# Designing a nanobody against PurS

The target is PurS, a subunit of phosphoribosylformylglycinamidine synthase: MRLTKMQYQATVTIEQKAGMLDPEGTTAKRALGHLGYAVESVKTAKLYEIVLEAESAEVAEQKVDEMCQKLIANPIIHNYTIKLKELN

The starting binder is a nanobody of 126 residues: QVQLVESGGGLVQAGGSLRLSCAVSGRSFGAGMMGWFRQAPGKEREFVATISGSGSGTLYADSVKGRFTISRDTAKNMVFLQMNSLKIEDTALYYCAVNEYMIKTNTGWILDFPYWGQGTQVTVSS

Predicted complex (target, then binder):
């Protein structure tokens, strides 16, 4: 029996958990200060757009979550959000 | 244009049942989330229930667990709320909401809905 696959787009946003260091943010804040911009904080995040085929939205989410757990994020130090939609 | 039309509201005695329906038109929300919210007079709108695109993932507010059941008909692009053992405090304007996205974090669902119906009134009397 063959399952019908649909195409999905997952937008994954990855950021540091509260209390974790953000060296890029810290460096950016310092550089902005030297340019004359006084800011309270700078935080960074990464965004990935992933297109994949799966049998359902739930399967697609599970696969993307595995990608986050195994490669594109570190669940110990990161929070991530998976925003998934069906294409077409 | 996305349109949501709720129906099934009305007046019912405490302990009774109602079934709400929401028809979604304009496009398919196959992967998206569908949900029900309610707002009683003088109160903030509160979450009631949500269901995932495939229909297998559901989430309920604690106040309605065991009494309300959310379901959907994917072919008809409809979502339903079966309300049993109704209480006076369930009196509210009930809204259907949809999002074309399923949004989850590593800790749970995010209930962010850009599309809303105009609501259907449910009034529970003693």

All structures and binding effects here are inferred by computation, not observed in experiments. Residues are numbered sequentially along each chain, without an antibody numbering scheme.

The site comprises a target strand, from His78 to Glu86, and a helix carrying the acidic Glu58 and Glu61. The binder's third binding loop, CDR3, lies along the strand and forms backbone hydrogen bonds with it. CDR2 meets target Glu58, while Ala31 of CDR1 rests against target Tyr8, Lys85 and Glu86.

## CDR3 and CDR2 at the strand and helix

Round 1 puts arginine in place of binder Ser54 and tyrosine in place of Lys104, and predicted affinity declines from the starting design. Position 54 trades a hydrogen bond to target Glu58 for a salt bridge to Glu86. Tyr104 keeps the lysine's contact with target Glu61 and backbone bond to Ile82, and also reaches Leu84, but it offers the acidic helix no positive charge. Contacts also appear and vanish elsewhere, so the cause is hard to place.

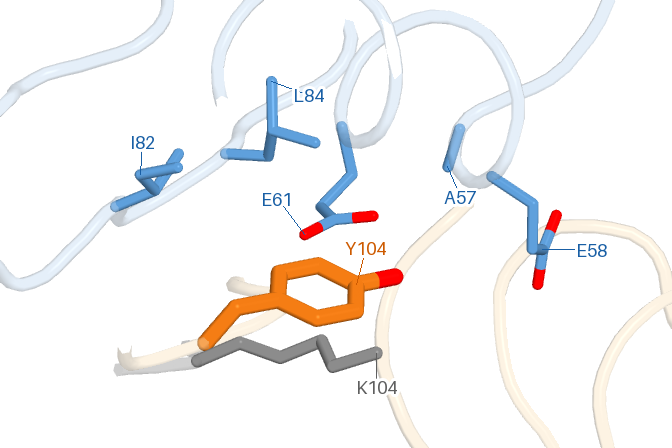
Tyrosine (orange) in place of binder Lys104 (gray), with target residues including Glu61, Ile82 and Leu84 (blue). Here and below, any dashes link polar atoms that lie close in one sampled model; the text counts only contacts that most of the models share.

In round 2, with arginine in place of binder Lys104, predicted binding stays level. Arginine keeps the backbone bond to target Ile82 and forms salt bridges to Glu61 and Asp65, while binder Met102 loses touch with target Glu58. Exposed salt bridges often add little, because water already stabilizes the separate charges. Lysine stays.

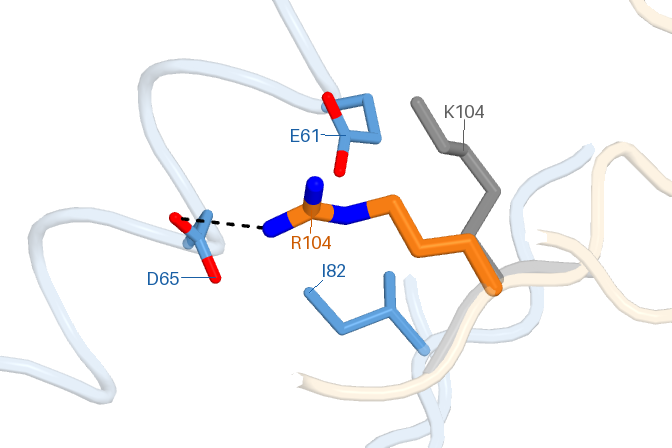
Arginine in place of binder Lys104, with target Glu61, Asp65 and Ile82.

Round 3 tries proline in place of binder Tyr101, and modelled engagement is greatly reduced. Tyrosine lies against target Lys83, Leu84 and Lys85, whereas the variant cannot be placed reliably on the target. Proline removes the broad ring and probably distorts the backbone where it begins to pair with the strand.

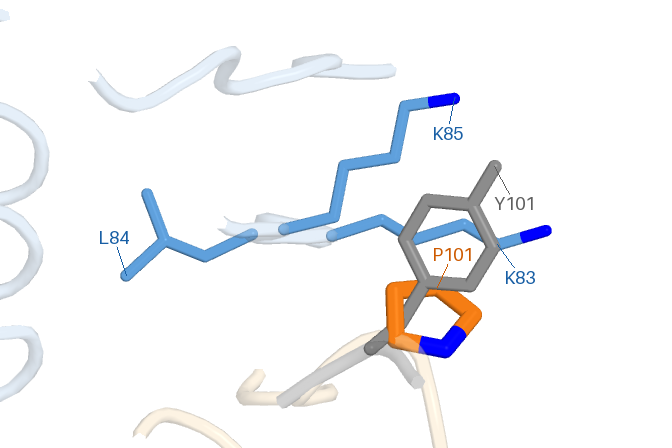
Proline in place of binder Tyr101, with target Lys83, Leu84 and Lys85.

With glycine in place of binder Lys104 in round 4, the complex is predicted to form far less readily. No dependable arrangement emerges. Glycine could in principle keep the backbone bond to target Ile82, but it has no side chain for Glu61 and may loosen the loop.

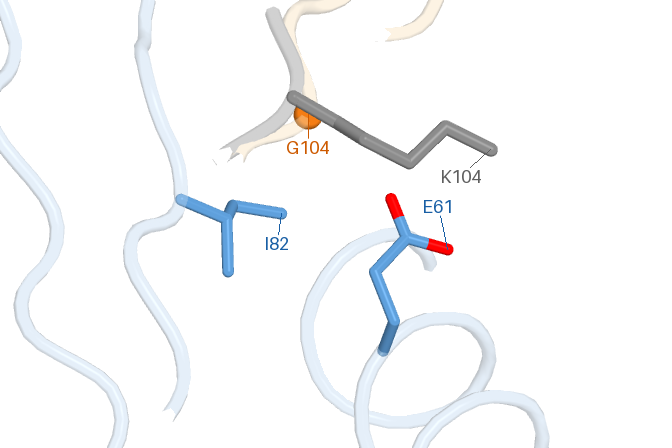
Glycine in place of binder Lys104, with target Glu61 and Ile82.

Once round 5 introduces isoleucine in place of binder Asn106, the nanobody is expected to bind more weakly. Asparagine touches target Tyr80 and bonds to its backbone through both main chain and side chain. The variant's position is uncertain, but a hydrocarbon side chain cannot supply the latter bond.

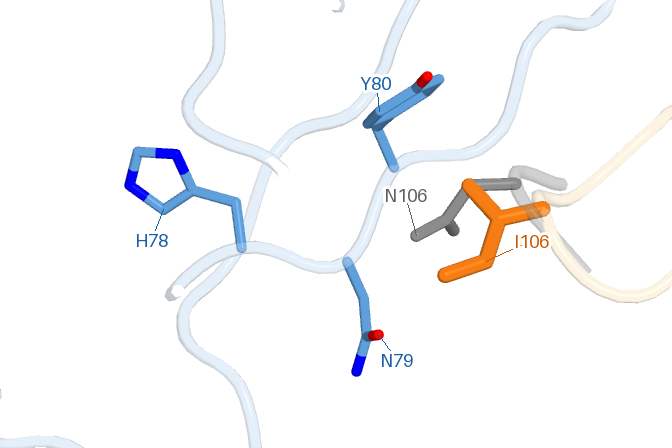
Isoleucine in place of binder Asn106, with target His78, Asn79 and Tyr80.

Round 6 combines lysine in place of binder Gly57 with arginine in place of Met102, and the computed effect is detrimental. Gly57 only grazes target Glu58, while Met102 nestles among target Ala57, Glu58, Glu61 and Leu84. Arginine may fit that space poorly despite the nearby acids, but there is no trustworthy structure, and neither mutation is tested alone.

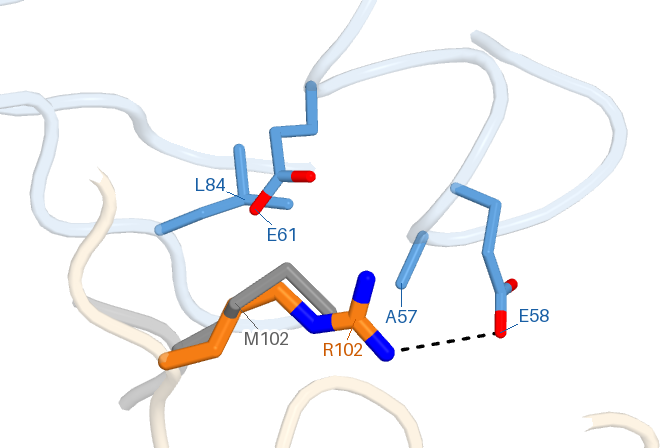
Arginine in place of binder Met102, with target Ala57, Glu58, Glu61 and Leu84.

Round 7 tests tyrosine in place of binder Lys104 by itself, and predicted affinity declines sharply. Where lysine meets target Glu61 and Ile82, this variant has no reliable placement. Together, the substitutions here suggest a need for a long, positive side chain. The milder loss in round 1 suggests that Arg54 partly compensates for the tyrosine.

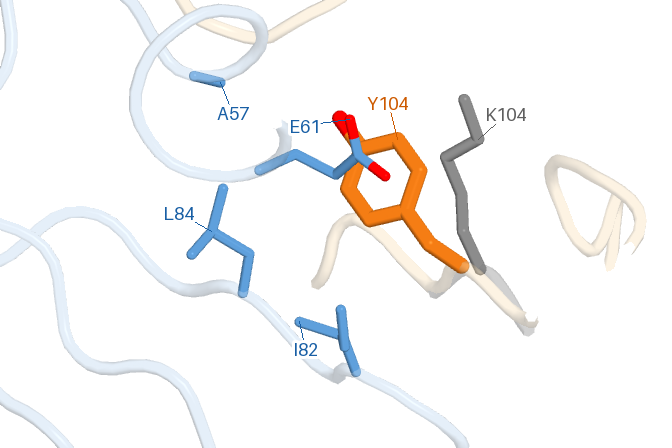
Tyrosine in place of binder Lys104, with target Ala57, Glu61, Ile82 and Leu84.

In round 8, with leucine in place of binder Gly53 and tryptophan in place of Tyr101, predicted binding falls. Both add bulk, one at the edge of target Glu58 and the other against Lys83 to Lys85. Crowding at either place is plausible, though the modelled complex is too uncertain to show it.

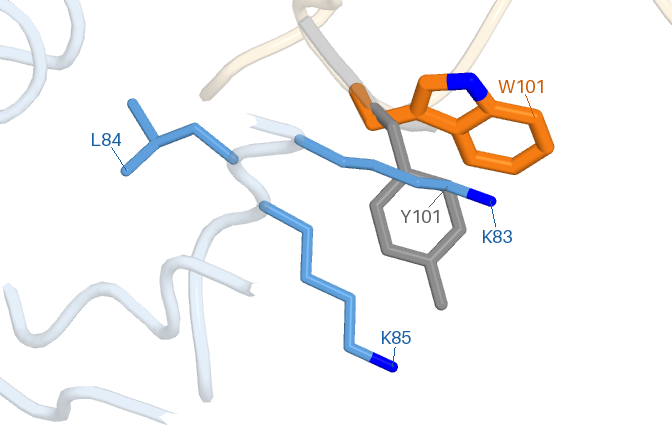
Tryptophan in place of binder Tyr101, with target Lys83, Leu84 and Lys85.

Round 9 puts phenylalanine in place of binder Tyr101, and modelled engagement is comparable to the best design so far. The ring covers the same target residues, Lys83, Leu84 and Lys85, so the hydroxyl seems dispensable. Lysines have long hydrocarbon stems against which either ring can lie. Tyrosine is retained.

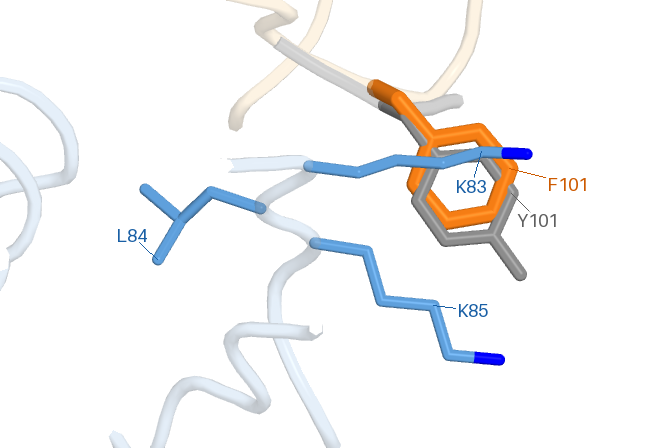
Phenylalanine in place of binder Tyr101, with target Lys83, Leu84 and Lys85.

## CDR2 around target Glu58

Given glycine in place of binder Ser52 and tyrosine in place of Ser54 in round 10, the complex is predicted to form less readily. Both serines hydrogen-bond to target Glu58, and the variant settles into no clear position. Losing these short donors is a likely cause, although their separate contributions are unknown.

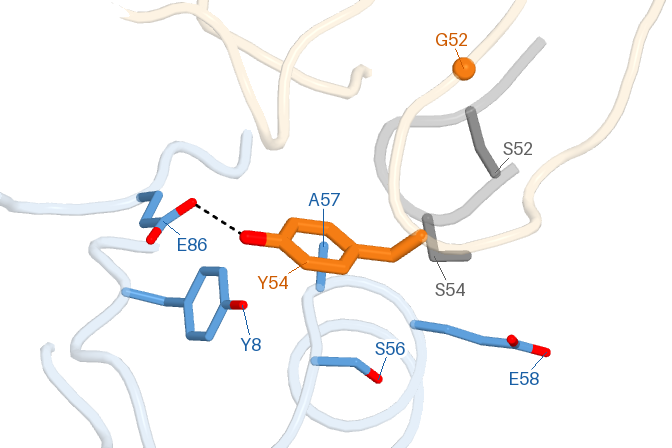
Glycine in place of binder Ser52 and tyrosine in place of Ser54, with target residues including Tyr8, Glu58 and Glu86.

Once round 11 introduces isoleucine in place of binder Gly57, the nanobody is expected to bind more tightly. Glycine scarcely reaches target Glu58, whereas isoleucine presses against it. Glutamate has a nonpolar stem as well as a charged tip, so isoleucine may add packing while the serines supply hydrogen bonds. Ile57 is carried forward in the new best design so far.

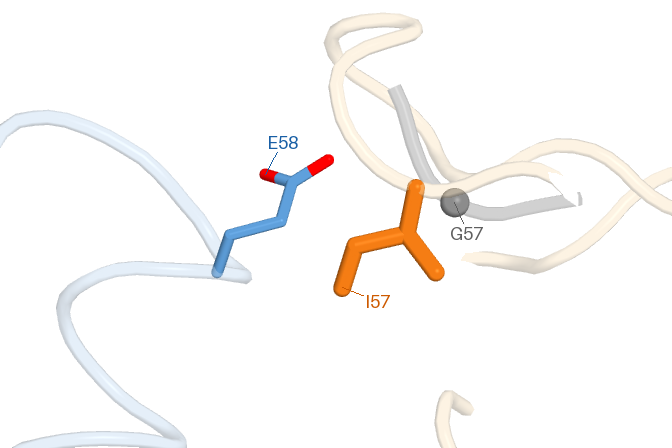
Isoleucine in place of binder Gly57, with target Glu58.

## CDR3 along and beyond the strand

Round 12 pairs phenylalanine in place of binder Tyr101 with lysine in place of Asn106, and the computed effect is strongly detrimental. Phe101 keeps target Lys83 and Lys85 but loses Leu84. Asn106, in the best design so far, bonds to the backbone of target His78 and Tyr80; lysine gives up these bonds for contact with Asn79. Since phenylalanine alone is neutral in round 9, lysine is the likelier cause.

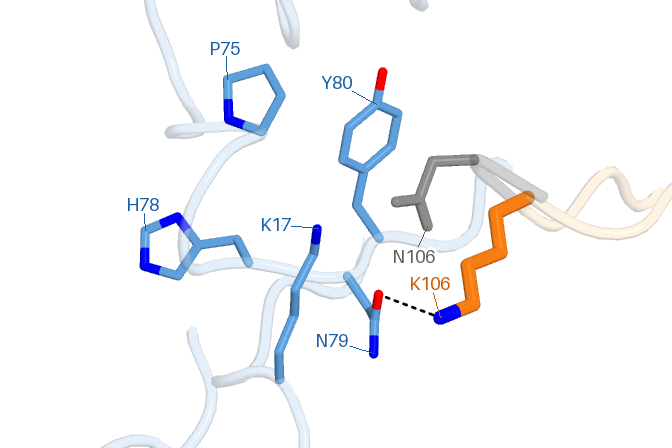
Lysine in place of binder Asn106, with target residues including His78, Asn79 and Tyr80.

Round 13 puts proline in place of binder Ile110, and predicted affinity declines. Neither residue has a lasting contact with the target. However, binder Ala31 loses target Lys85 and Glu86, and binder Gly53 loses a backbone bond to target Glu58, which suggests an indirect effect through loop shape.

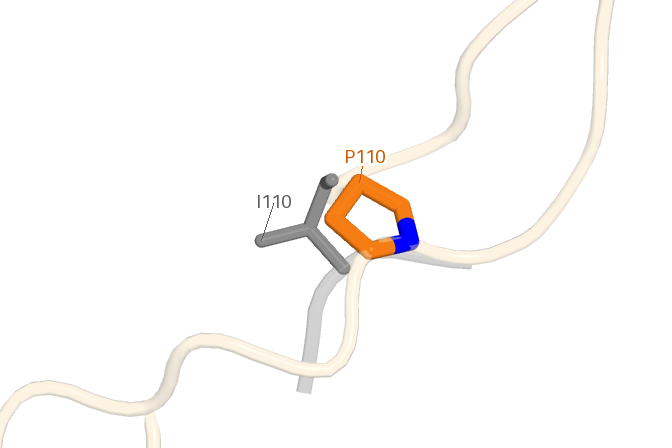
Proline in place of binder Ile110, with no target residue near enough to draw.

## CDR1 near target Glu86

In round 14, with asparagine in place of binder Ser28, predicted binding stays level. Neither side chain engages the target steadily. Elsewhere, a bond to target Glu58 passes from binder Gly53 to binder Ser56, and Ala31 loses target Lys85. The mutation is not kept in this round.

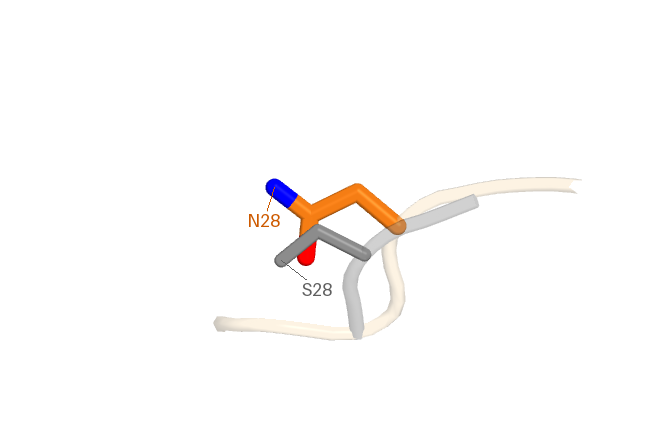
Asparagine in place of binder Ser28, with no target residue near enough to draw.

Round 15 combines asparagine in place of binder Ser28 with serine in place of Gly30, and modelled engagement improves on the best design so far. Asn28 now hydrogen-bonds to target Glu86, which Ser30, like the glycine, merely brushes. Binder Ser56 again bonds to target Glu58, this time without the losses of round 14. Serine may steady the loop so that Asn28 can reach, though Ser30 is never tested alone. Both mutations are carried forward.

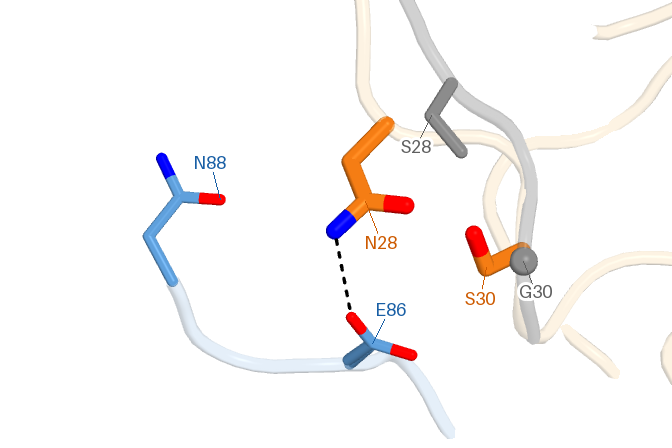
Asparagine in place of binder Ser28 and serine in place of Gly30, with target Glu86 and Asn88.

## CDR2 at the helix and CDR3 at target Tyr80

With proline in place of binder Ile57 in round 16, the complex is predicted to form far less readily. Position 57 no longer rests on target Glu58, and binder Ser52 and the backbone of Ser54 lose their bonds to it too. Proline probably reshapes CDR2, and a new bond from binder Ser30 to target Glu86 does not compensate.

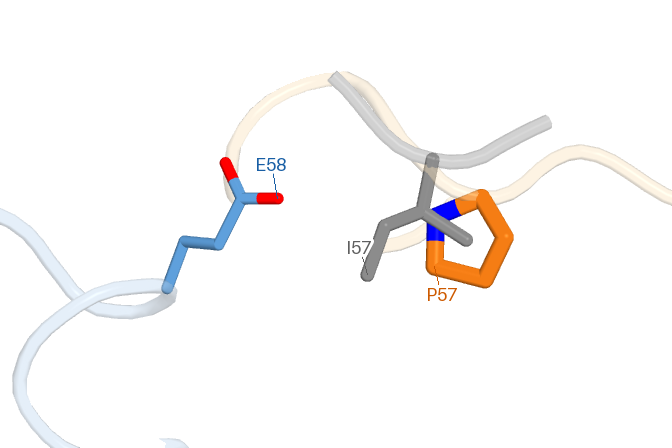
Proline in place of binder Ile57, with target Glu58.

Once round 17 introduces valine in place of binder Asn106, the nanobody is expected to bind much more weakly. Valine still touches target Asn79 but loses the hydrogen bonds to His78 and Tyr80. As isoleucine and lysine also fare worse, the position appears to need asparagine's short polar amide.

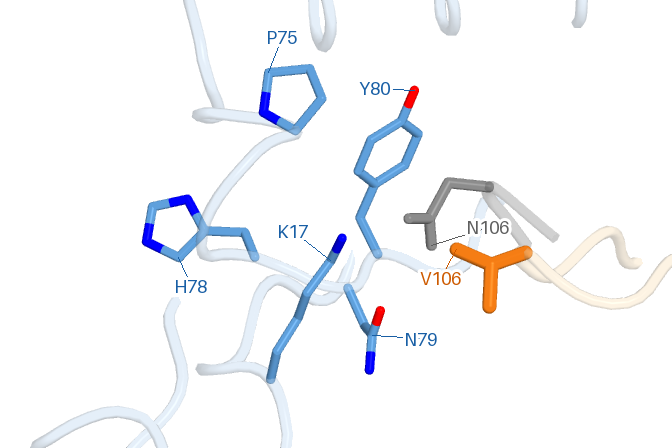
Valine in place of binder Asn106, with target residues including His78, Asn79 and Tyr80.

## The whole interface

The best design overall comes from round 15 and carries Asn28, Ser30 and Ile57: QVQLVESGGGLVQAGGSLRLSCAVSGRNFSAGMMGWFRQAPGKEREFVATISGSGSITLYADSVKGRFTISRDTAKNMVFLQMNSLKIEDTALYYCAVNEYMIKTNTGWILDFPYWGQGTQVTVSS

It is predicted to bind far better than the starting design, and its modelled interface is moderately confident.

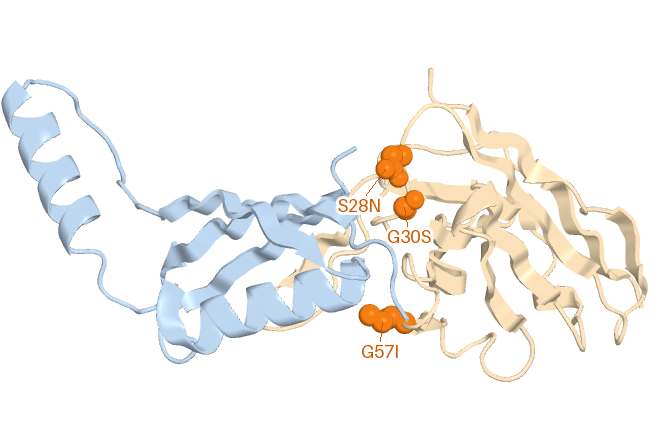
The final complex, with the target pale blue, the binder pale orange and the side chains that differ from the start as orange spheres.

The predictions favor a binder whose CDR3 pairs with the target strand, joining the backbones of binder positions 102, 104 and 106 to target Leu84, Ile82 and Tyr80. On the binder, they favor tyrosine or phenylalanine at 101, lysine or arginine at 104 facing the acidic helix, and asparagine at 106. Methionine fits at 102, though the evidence there is thinner.

Around target Glu58, they favor small hydrogen-bond donors at binder 52 and 54, with isoleucine at 57 for packing. Near target Glu86, they favor binder Asn28 and Ser30 together. They argue against proline at binder 57, 101 or 110, glycine or tyrosine at 104, and branched hydrocarbons or, probably, lysine at 106.